# Nanobody design against an Atribacterota zinc-ribbon protein

The target is a zinc-ribbon domain-containing protein from Atribacterota, or possibly one domain of it.

Target sequence: MVLEGEVLKNYWNIFRLKMHLRSLIGEKDQGFLSLGKKAFQLIHDKELEREDLKENVQEILSIEDEIDQVREALHREMGQPPRKQCQSCGKYIDTYARYCPHCGNIQERSKSE

Starting nanobody, numbered sequentially rather than by an antibody scheme: QVQLQESGGGLVQAGGSLRLSCAASGQSASRLYIGWFRQAPGKEREFVALITAGGRFAYYADSVQGRFTISRDNAETTVYLQMNSLKPEDTAVYYCAASRNLNGFDENGYDYWGQGTQVTVSS

Predicted starting complex, target first:
Amino acid sequence: MVLEGEVLKNYWNIFRLKMHLRSLIGEKDQGFLSLGKKAFQLIHDKELEREDLKENVQEILSIEDEIDQVREALHREMGQPPRKQCQSCGKYIDTYARYCPHCGNIQERSKSE
Amino acid sequence: QVQLQESGGGLVQAGGSLRLSCAASGQSASRLYIGWFRQAPGKEREFVALITAGGRFAYYADSVQGRFTISRDNAETTVYLQMNSLKPEDTAVYYCAASRNLNGFDENGYDYWGQGTQVTVSS
């Protein structure tokens, strides 16, 4: 009855995306742990400089961007309505959001009306 | 604006290997999700592989899983497709494609396309 090949491909797409999402979340947790350990040691030793944590923070931000992308891809594979991207930071937000929950910036309405 | 240039196509015997390259240039080219599609004569273009913008994950069509490996060099914004254990059914024009978002595993999710490179696998 169901087209076996197409159904299996959809399940495999969802499975792969969920596996990668889980991996990304784990990497983010490890990134924060590494950041915290490094910051703690540098502050304890009174050696913290402005640039010491910059790479750790940038890596975490990169992971968060990928998490956002994988979550929207999962959203689409599960047949849910598409979301829009924040006009300022690019993260996916509810289609009707007036403010971005990630960066706080206001979302302008379409000029079609 | 983004431009994609494929290279590395050619003729190879079954069981052989070939490496395709996709050089991306233009605005924010290092932040692109880049994939490979292929089209055999008389068939629709089909998904082959995709690598994420950061290079953390790759996705493959079932027909190439375990034989093809996609990778990227973000310093030069180049993506590679290593094709091993090639079969005659892999014969197609291979296209590099890109999107700023992870839009899925079919051609409708990609905004930028290369011109294609021919891969021919003989028996």
């Amino acid at each position: 009855m169901v087209l076996e090949g197409e159904v299996l491909k959809n399940y495999w797409n969802i499975f792969r995306l969920k596996m990668h999402l889980r991996s990304l979340i784990g990497e983010k947790d490890q990134g924060f742990l590494s950041l915290g350990k490094k910051a703690f040691q540098l502050i304890h030793d009174k050696e913290l400089e402005r640039e010491d944590l910059k790479e750790n923070v940038q890596e975490i931000l990169s992971i968060e961007d990928e998490i956002d992308q994988v979550r929207e891809a999962l959203h689409r594979e599960m047949g849910q309505p598409p979301r829009k991207q924040c006009q300022s930071c690019g993260k996916y937000i509810d289609t009707y959001a007036r403010y971005c929950p990630h960066c706080g910036n206001i979302q302008e309405r379409s000029k079609s009306e | 604006q983004v431009q994609l240039q494929e290279s590395g196509g050619g003729l190879v015997q079954a069981g052989g290997s070939l490496r395709l390259s996709c050089a991306a240039s233009g605005q924010s080219a290092s932040r692109l999700y880049i994939g490979w599609f292929r089209q055999a004569p008389g068939k629709e273009r089909e998904f082959v592989a995709l690598i994420t913008a950061g290079g953390r994950f790759a996705y493959y069509a079932d027909s190439v899983q375990g034989r093809f490996t996609i990778s990227r060099d973000n310093a030069e914004t180049t993506v590679y497709l290593q094709m091993n254990s090639l079969k005659p059914e892999d014969t197609a024009v291979y296209y590099c494609a890109a999107s700023r978002n992870l839009n899925g595993f079919d051609e409708n999710g990609y905004d930028y396309w290369g011109q294609g490179t021919q891969v021919t696998v003989s028996s």

Every structure here is a prediction, and every effect on binding is a computer model's judgement of the interface, not a measurement.

## CDR2 and CDR3 along the target's helices

Q: What does R56D do in the nanobody's CDR2?

A: The candidate is far less likely to bind, by the model. R56 forms salt bridges with the target's E27, E59 and E66 and lies against I63 and E66. With aspartate, no reliable binding pose emerges, probably because a short, negative side chain now faces a cluster of glutamates. The starting design remains the parent, the best design so far and the basis for the next candidate.

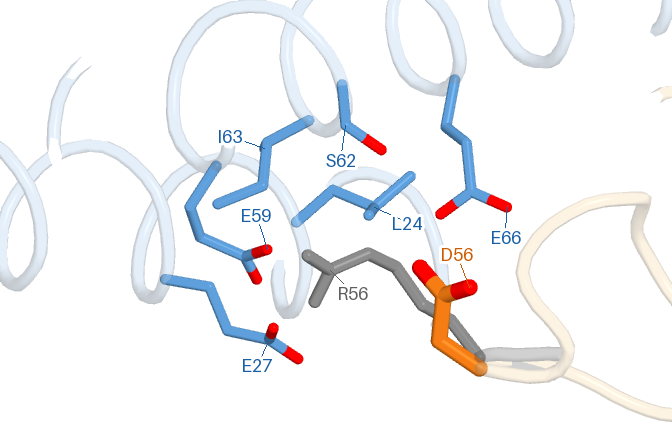
R56D laid onto the parent's pose near target E27, E59 and E66, with the old side chain gray, the new one orange and target residues blue. Each close-up shows one of several predicted models, with close polar atoms joined by dashes; some don't hold up in repeat predictions, and the text doesn't count them.

Q: How does A53L, also in CDR2, compare?

A: It performs about the same in silico and is not kept. A53 only grazes the target's E66, and leucine finds no lasting partner. The binder's R56 gains packing against L24 and E27 but loses it against E66, while G54 loses its backbone hydrogen bond to E66 and Y33 leaves Q69. Contacts shift without a net gain.

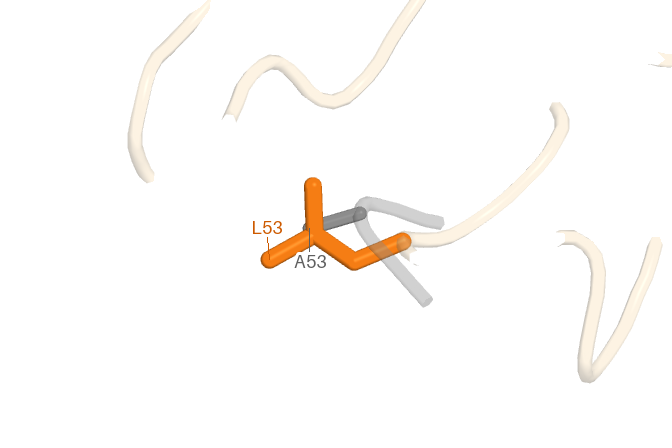
A53L, with no target residue near enough to be drawn.

Q: What about N101H in CDR3?

A: This substitution is expected to hurt. N101 hydrogen-bonds to the target's Q69 and Q85 and rests against Q69, whereas the histidine candidate cannot be placed confidently. A bulkier ring may be unable to reproduce the amide's bonding geometry, and asparagine stays.

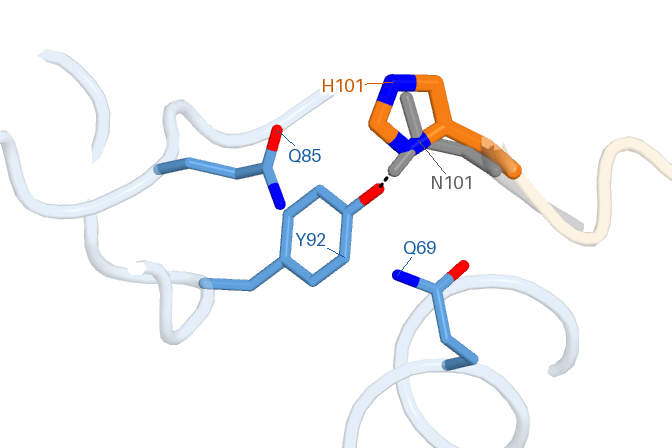
N101H beside target Q69, Q85 and Y92.

Q: Does T52S in CDR2 make a difference?

A: The modelled interface is about as good as before, so the parent keeps threonine. Both residues hydrogen-bond to the target's E66, suggesting that the hydroxyl does the work and threonine's methyl adds little.

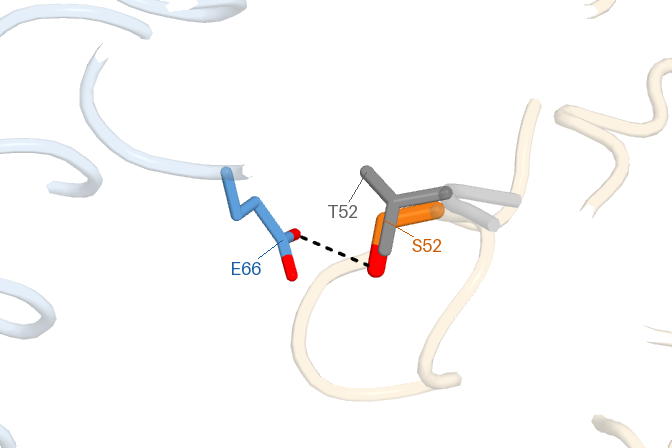
T52S next to target E66.

Q: How does L102P fare in CDR3?

A: It underperforms badly in silico and is discarded. L102 packs against the target's Q69, V70 and A73, and its backbone hydrogen-bonds to Q69 and R76. Proline has no backbone NH, restricts the loop's shape and offers a shorter greasy surface. Any of these could explain why the model finds no convincing pose.

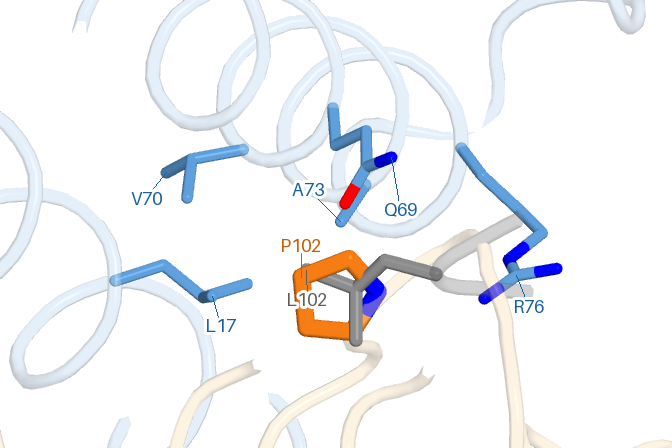
L102P among target Q69, V70, A73 and R76.

## The binder's aromatic side chains

Q: What happens with Y33D/T52S/Y59H, spanning CDR1 and CDR2?

A: The modelled interface deteriorates sharply, and the set is dropped. In the parent, Y33 leans on the target's Q69, T52 bonds to E66, and Y59 lies across R16, L17 and H20, hydrogen-bonding to H20. The candidate has no dependable pose. T52S was neutral alone, so suspicion falls on the tyrosine replacements, though this candidate cannot separate them.

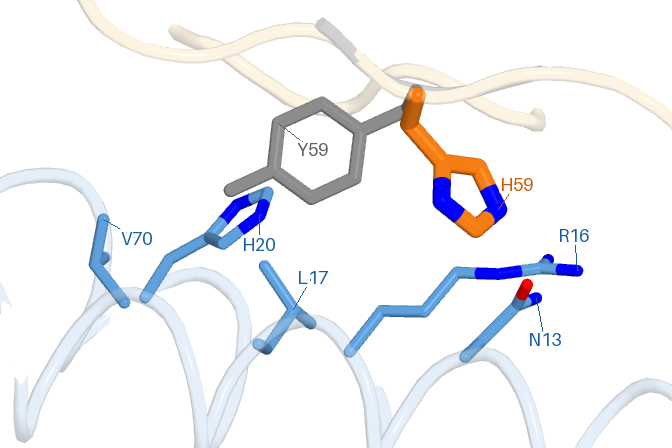
Y59H laid onto the parent's pose near target R16, L17 and H20.

Q: What does Y33H do by itself in CDR1?

A: It is expected to hurt a great deal, so tyrosine stays. Y33's packing against the target's Q69 looks modest, yet with histidine the model cannot settle on a complex. The smaller, more polar ring may cover Q69 poorly or give the neighbouring loops less support.

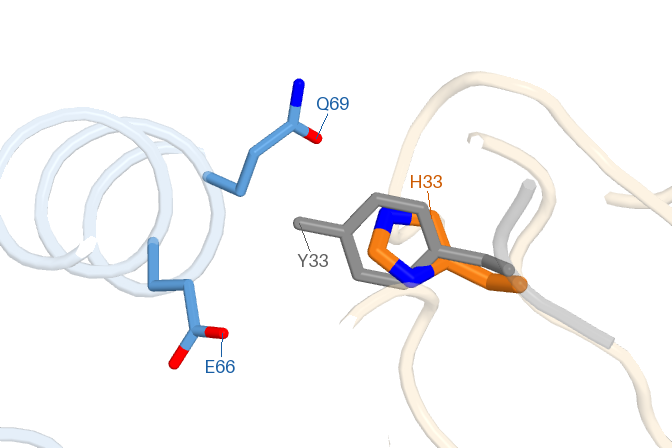
Y33H near target E66 and Q69.

Q: And F57Y in CDR2?

A: This candidate is more likely to bind, by the model, and becomes the parent. F57 lies against the target's H20, S23 and L24, while Y57 keeps only H20 and S23. The salt bridge from the binder's framework D62 to the target's R16 also disappears. A hydroxyl might suit these partly polar surroundings, but the contacts do not explain the gain.

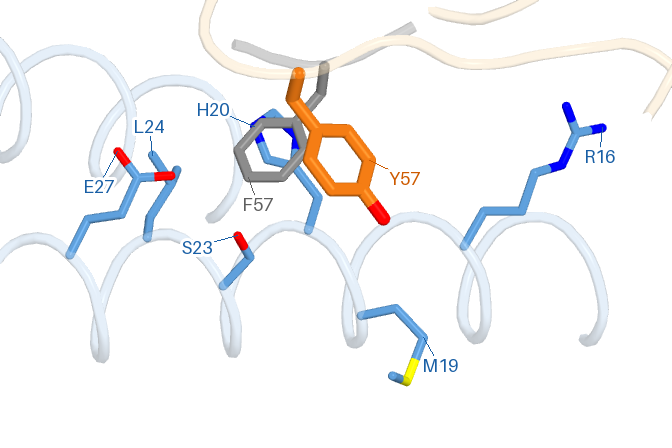
F57Y alongside target H20, S23 and L24.

Q: How does the same swap in CDR3, F105Y, turn out?

A: It is expected to make little difference and is not adopted. F105 touches the target's N13 and L17, whereas tyrosine rests on W12. The ring seems able to trade one patch of helix for another at little cost.

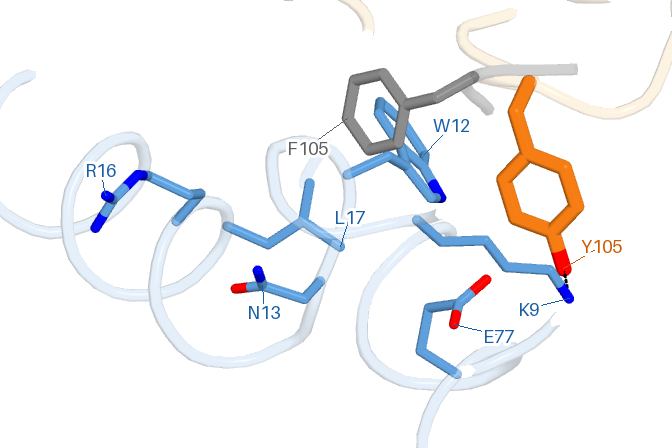
F105Y near target W12, N13 and L17.

## Contacts in and around CDR1 and CDR2

Q: What does R56D do now that the parent carries Y57?

A: The candidate falls far below the parent in silico and is set aside. Here R56 pairs with the target's E27, E59 and E66, hydrogen-bonds to S62 and packs against I63. Aspartate again leaves the pose unresolved, consistent with repulsion from the acidic patch.

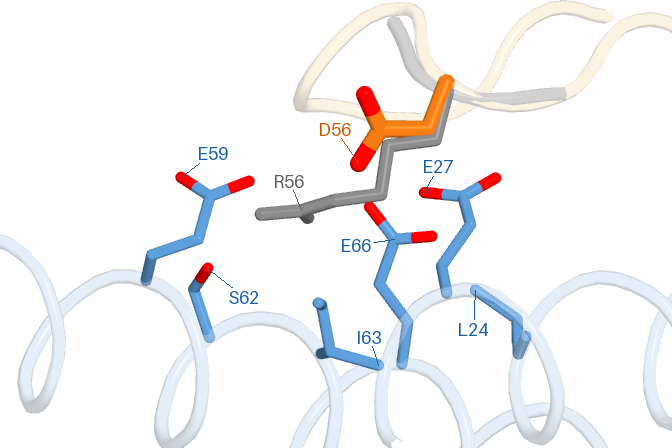
R56D laid onto the parent's pose among target E27, E59, S62 and E66.

Q: What is the effect of Y33S in CDR1?

A: The nanobody becomes much less likely to bind, by the model, and the parent stands. Serine retains a hydroxyl but removes the ring that meets the target's Q69, and no credible pose results. A hydroxyl so close to the backbone probably cannot stand in for tyrosine's reach.

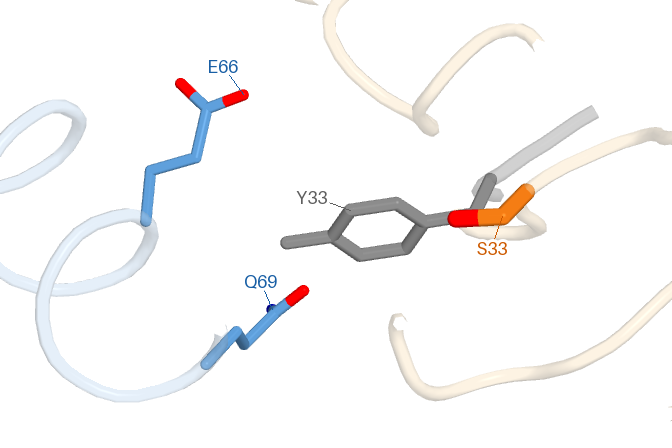
Y33S with target E66 and Q69.

Q: How about Y33T?

A: The modelled interface deteriorates severely, so this too is left behind. Threonine adds a methyl relative to serine, but nothing like the broad face that Y33 presents to the target's Q69, and the placement remains uncertain. Together with histidine and serine, it suggests that the position needs a large ring.

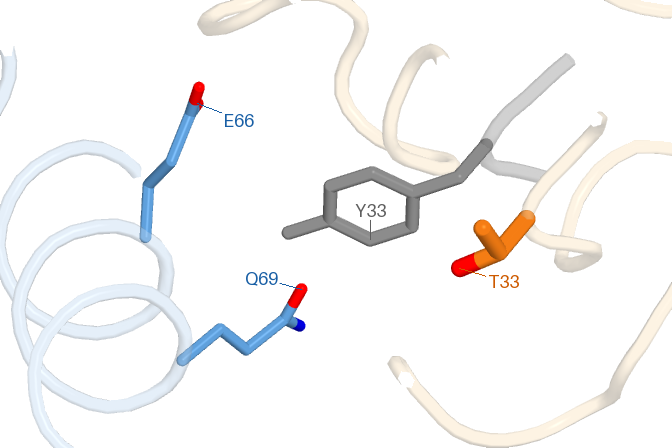
Y33T with target E66 and Q69.

Q: What comes of Y33H/Y59H/F105L, one substitution in each CDR?

A: The combination is expected to hurt greatly and is not kept. It shrinks the binder's side chains facing the target's Q69 (Y33), R16, L17 and H20 (Y59), and N13 and L17 (F105), and yields no trustworthy pose. Y33H alone was enough to do that earlier, so the other substitutions cannot be judged.

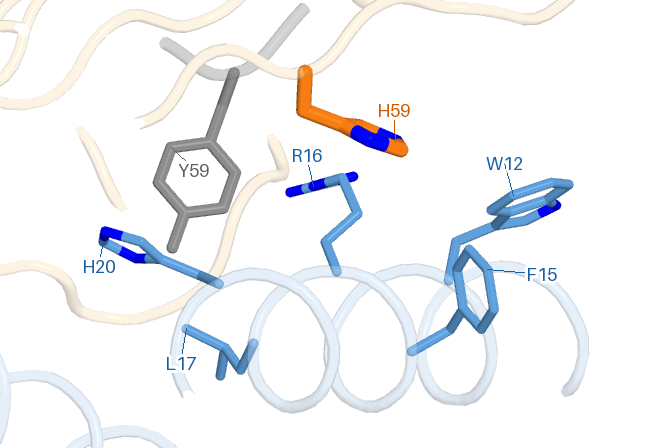
Y59H near target R16, L17 and H20.

Q: What does Y59S do alone in CDR2?

A: It underperforms in silico, and tyrosine is retained. Y59 covers the target's R16, L17 and H20 and hydrogen-bonds to H20, while serine merely brushes R16. The binder's T52 picks up contact with H20, and R56 stops packing against E66. Losing the ring's coverage of the helix is the likely cost.

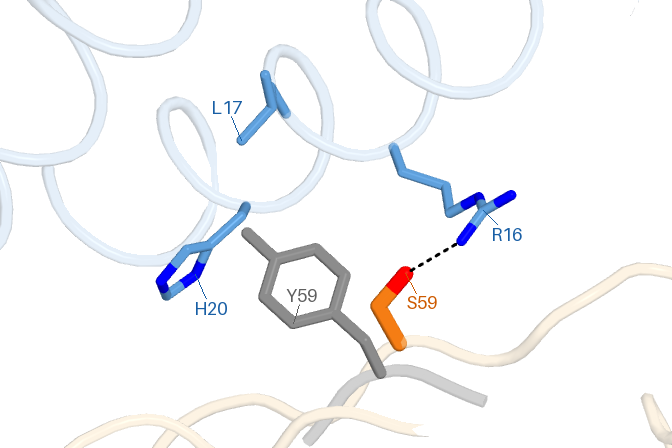
Y59S facing target R16, L17 and H20.

## The CDR2 and CDR3 surfaces

Q: How does G54R/A58P/F105Y, across CDR2 and CDR3, compare with the parent?

A: The modelled interface improves, and all three substitutions pass into the new parent. G54 hardly reached the target's E66, but R54 forms salt bridges with E27, E59 and E66 and packs against S62, I63 and E66. Position 58 has no persistent contact as either alanine or proline, and the ring at 105 moves from N13 and L17 to K9.

The pose shifts as well. The binder's R56 gives up its bonds to E59 and S62 and its packing on E66, while Y57 gains contact with L24 and a hydrogen bond to E27. An extra positive charge at the acidic patch is a plausible explanation, especially as F105Y was neutral alone, but no candidate isolates G54R.

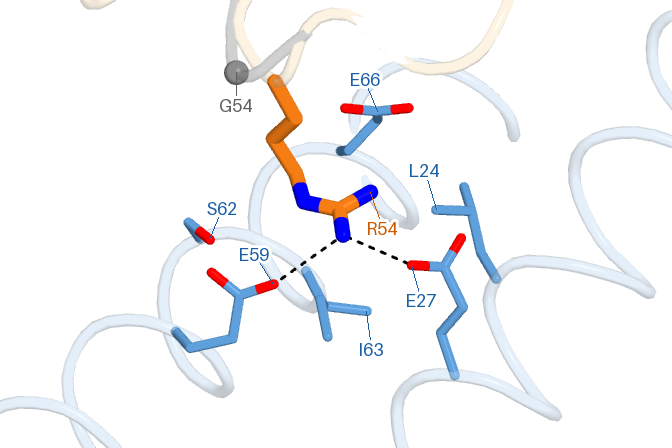
G54R among target E27, E59, S62, I63 and E66.

Q: What happens on reverting to phenylalanine with Y57F?

A: The candidate is about as likely to bind, by the model, and the parent keeps Y57. Tyrosine lies along the target's H20, S23, L24 and E27 and hydrogen-bonds to E27, while phenylalanine settles against R16, M19 and H20. Either ring finds a place, so tyrosine's earlier advantage seems to depend on its surroundings.

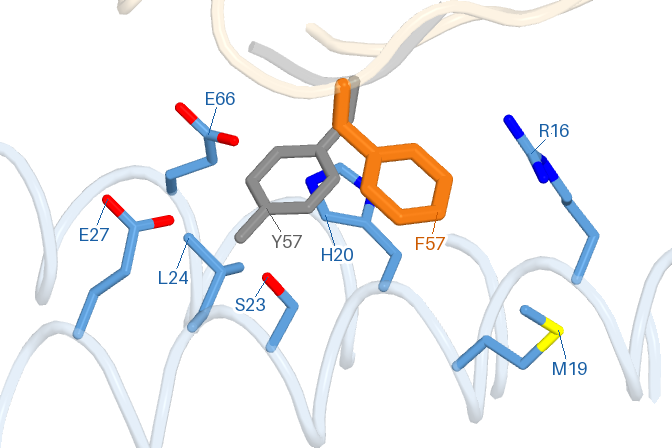
Y57F near target R16, M19, H20, S23, L24 and E27.

Q: What about Y57A/Y59D/N101D, in CDR2 and CDR3?

A: It underperforms by a wide margin in silico and is dropped. The binder loses both rings around the target's H20, along with the N101 amide that in this parent bonds to Q69, Q85 and Y92. The model cannot dock it with confidence. Lost packing and added negative charge could both contribute, and the blame cannot be divided.

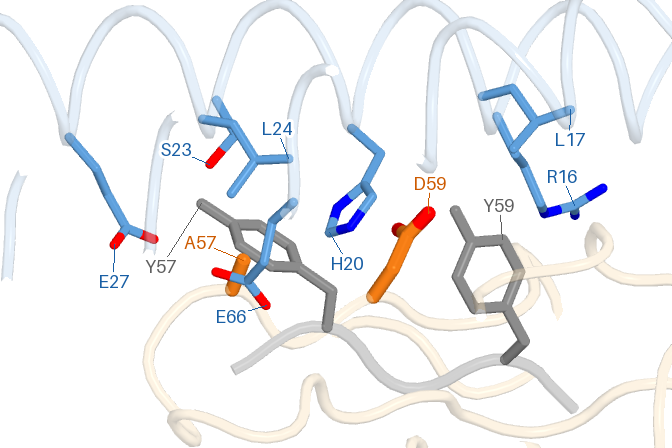
Y57A and Y59D near target R16, L17, H20 and S23.

Q: What does G104I do in CDR3?

A: It is expected to help, and the candidate becomes the parent. Glycine has no stable contact, whereas isoleucine packs against the target's L17. The binder's Y57 also adjusts, giving up L24 and its hydrogen bond to E27 for a bond to the backbone of H20. The gain probably comes from covering a hydrophobic leucine with a matching side chain.

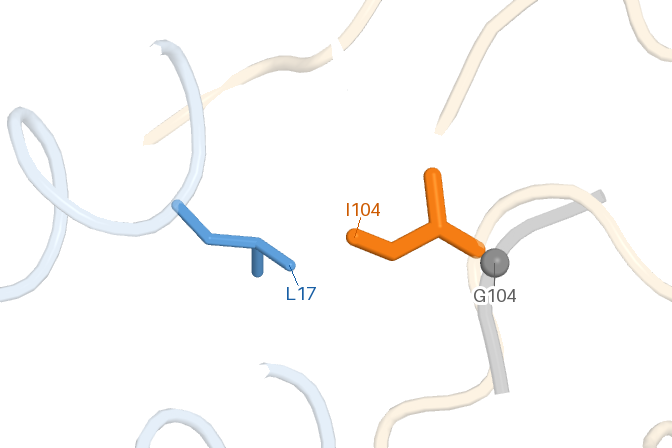
G104I against target L17.

Q: How does N101D fare by itself in CDR3?

A: The candidate is less likely to bind, by the model, and asparagine stays. N101 hydrogen-bonds to the target's Q69 and Q85 and packs against Q69. Aspartate keeps a bond to Q69 and reaches Y92, but loses Q85 and the packing. Since histidine also hurt, the site seems to prefer a compact, neutral amide that can both donate and accept hydrogen bonds.

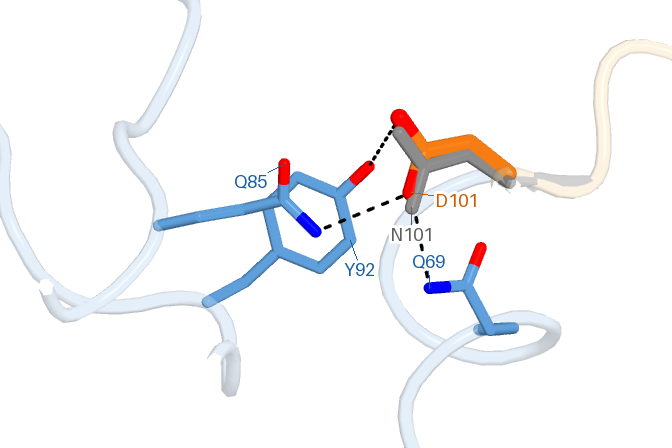
N101D beside target Q69, Q85 and Y92.

## What this target wants

The best design carries G54R/F57Y/A58P/G104I/F105Y. It is far more likely to bind than the starting nanobody, by the model, and its interface is predicted with confidence.

Final sequence: QVQLQESGGGLVQAGGSLRLSCAASGQSASRLYIGWFRQAPGKEREFVALITARGRYPYYADSVQGRFTISRDNAETTVYLQMNSLKPEDTAVYYCAASRNLNIYDENGYDYWGQGTQVTVSS

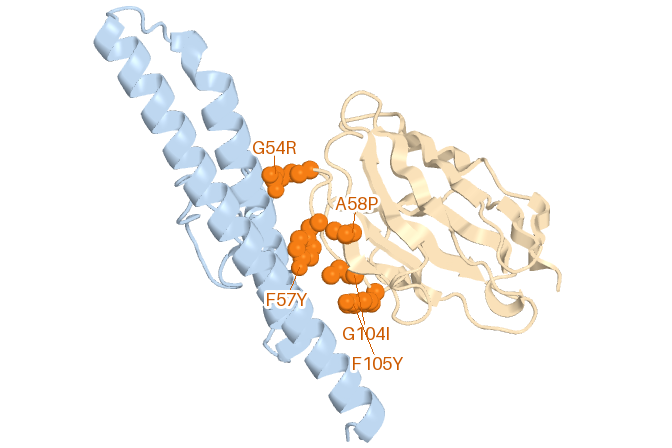
The final complex, with the target pale blue, the binder pale orange and side chains that differ from the start as orange spheres.

The predictions favor positive charge facing the target's E27, E59 and E66. In the final design, the binder's R54 spans this patch and R56 pairs with E27, although R54's own contribution was never isolated.

Along the target helix from N13 to S23, they favor rings and hydrophobic packing: tyrosine at binder position 59 over R16, L17 and H20, an aromatic at 57 beside H20, and isoleucine at 104 against L17. The framework's D62 adds a salt bridge to R16. Around the target's Q69, they favor keeping the binder's Y33, the N101 amide that also reaches Q85, and L102, which packs against V70 and bonds through its backbone to Q69 and R76.

There appears to be some freedom at binder positions 52 (threonine or serine), 53 (alanine or leucine) and 105 (phenylalanine or tyrosine). The predictions argue against aspartate at 56, smaller residues in place of Y33 or Y59, histidine or aspartate at 101, and proline at 102.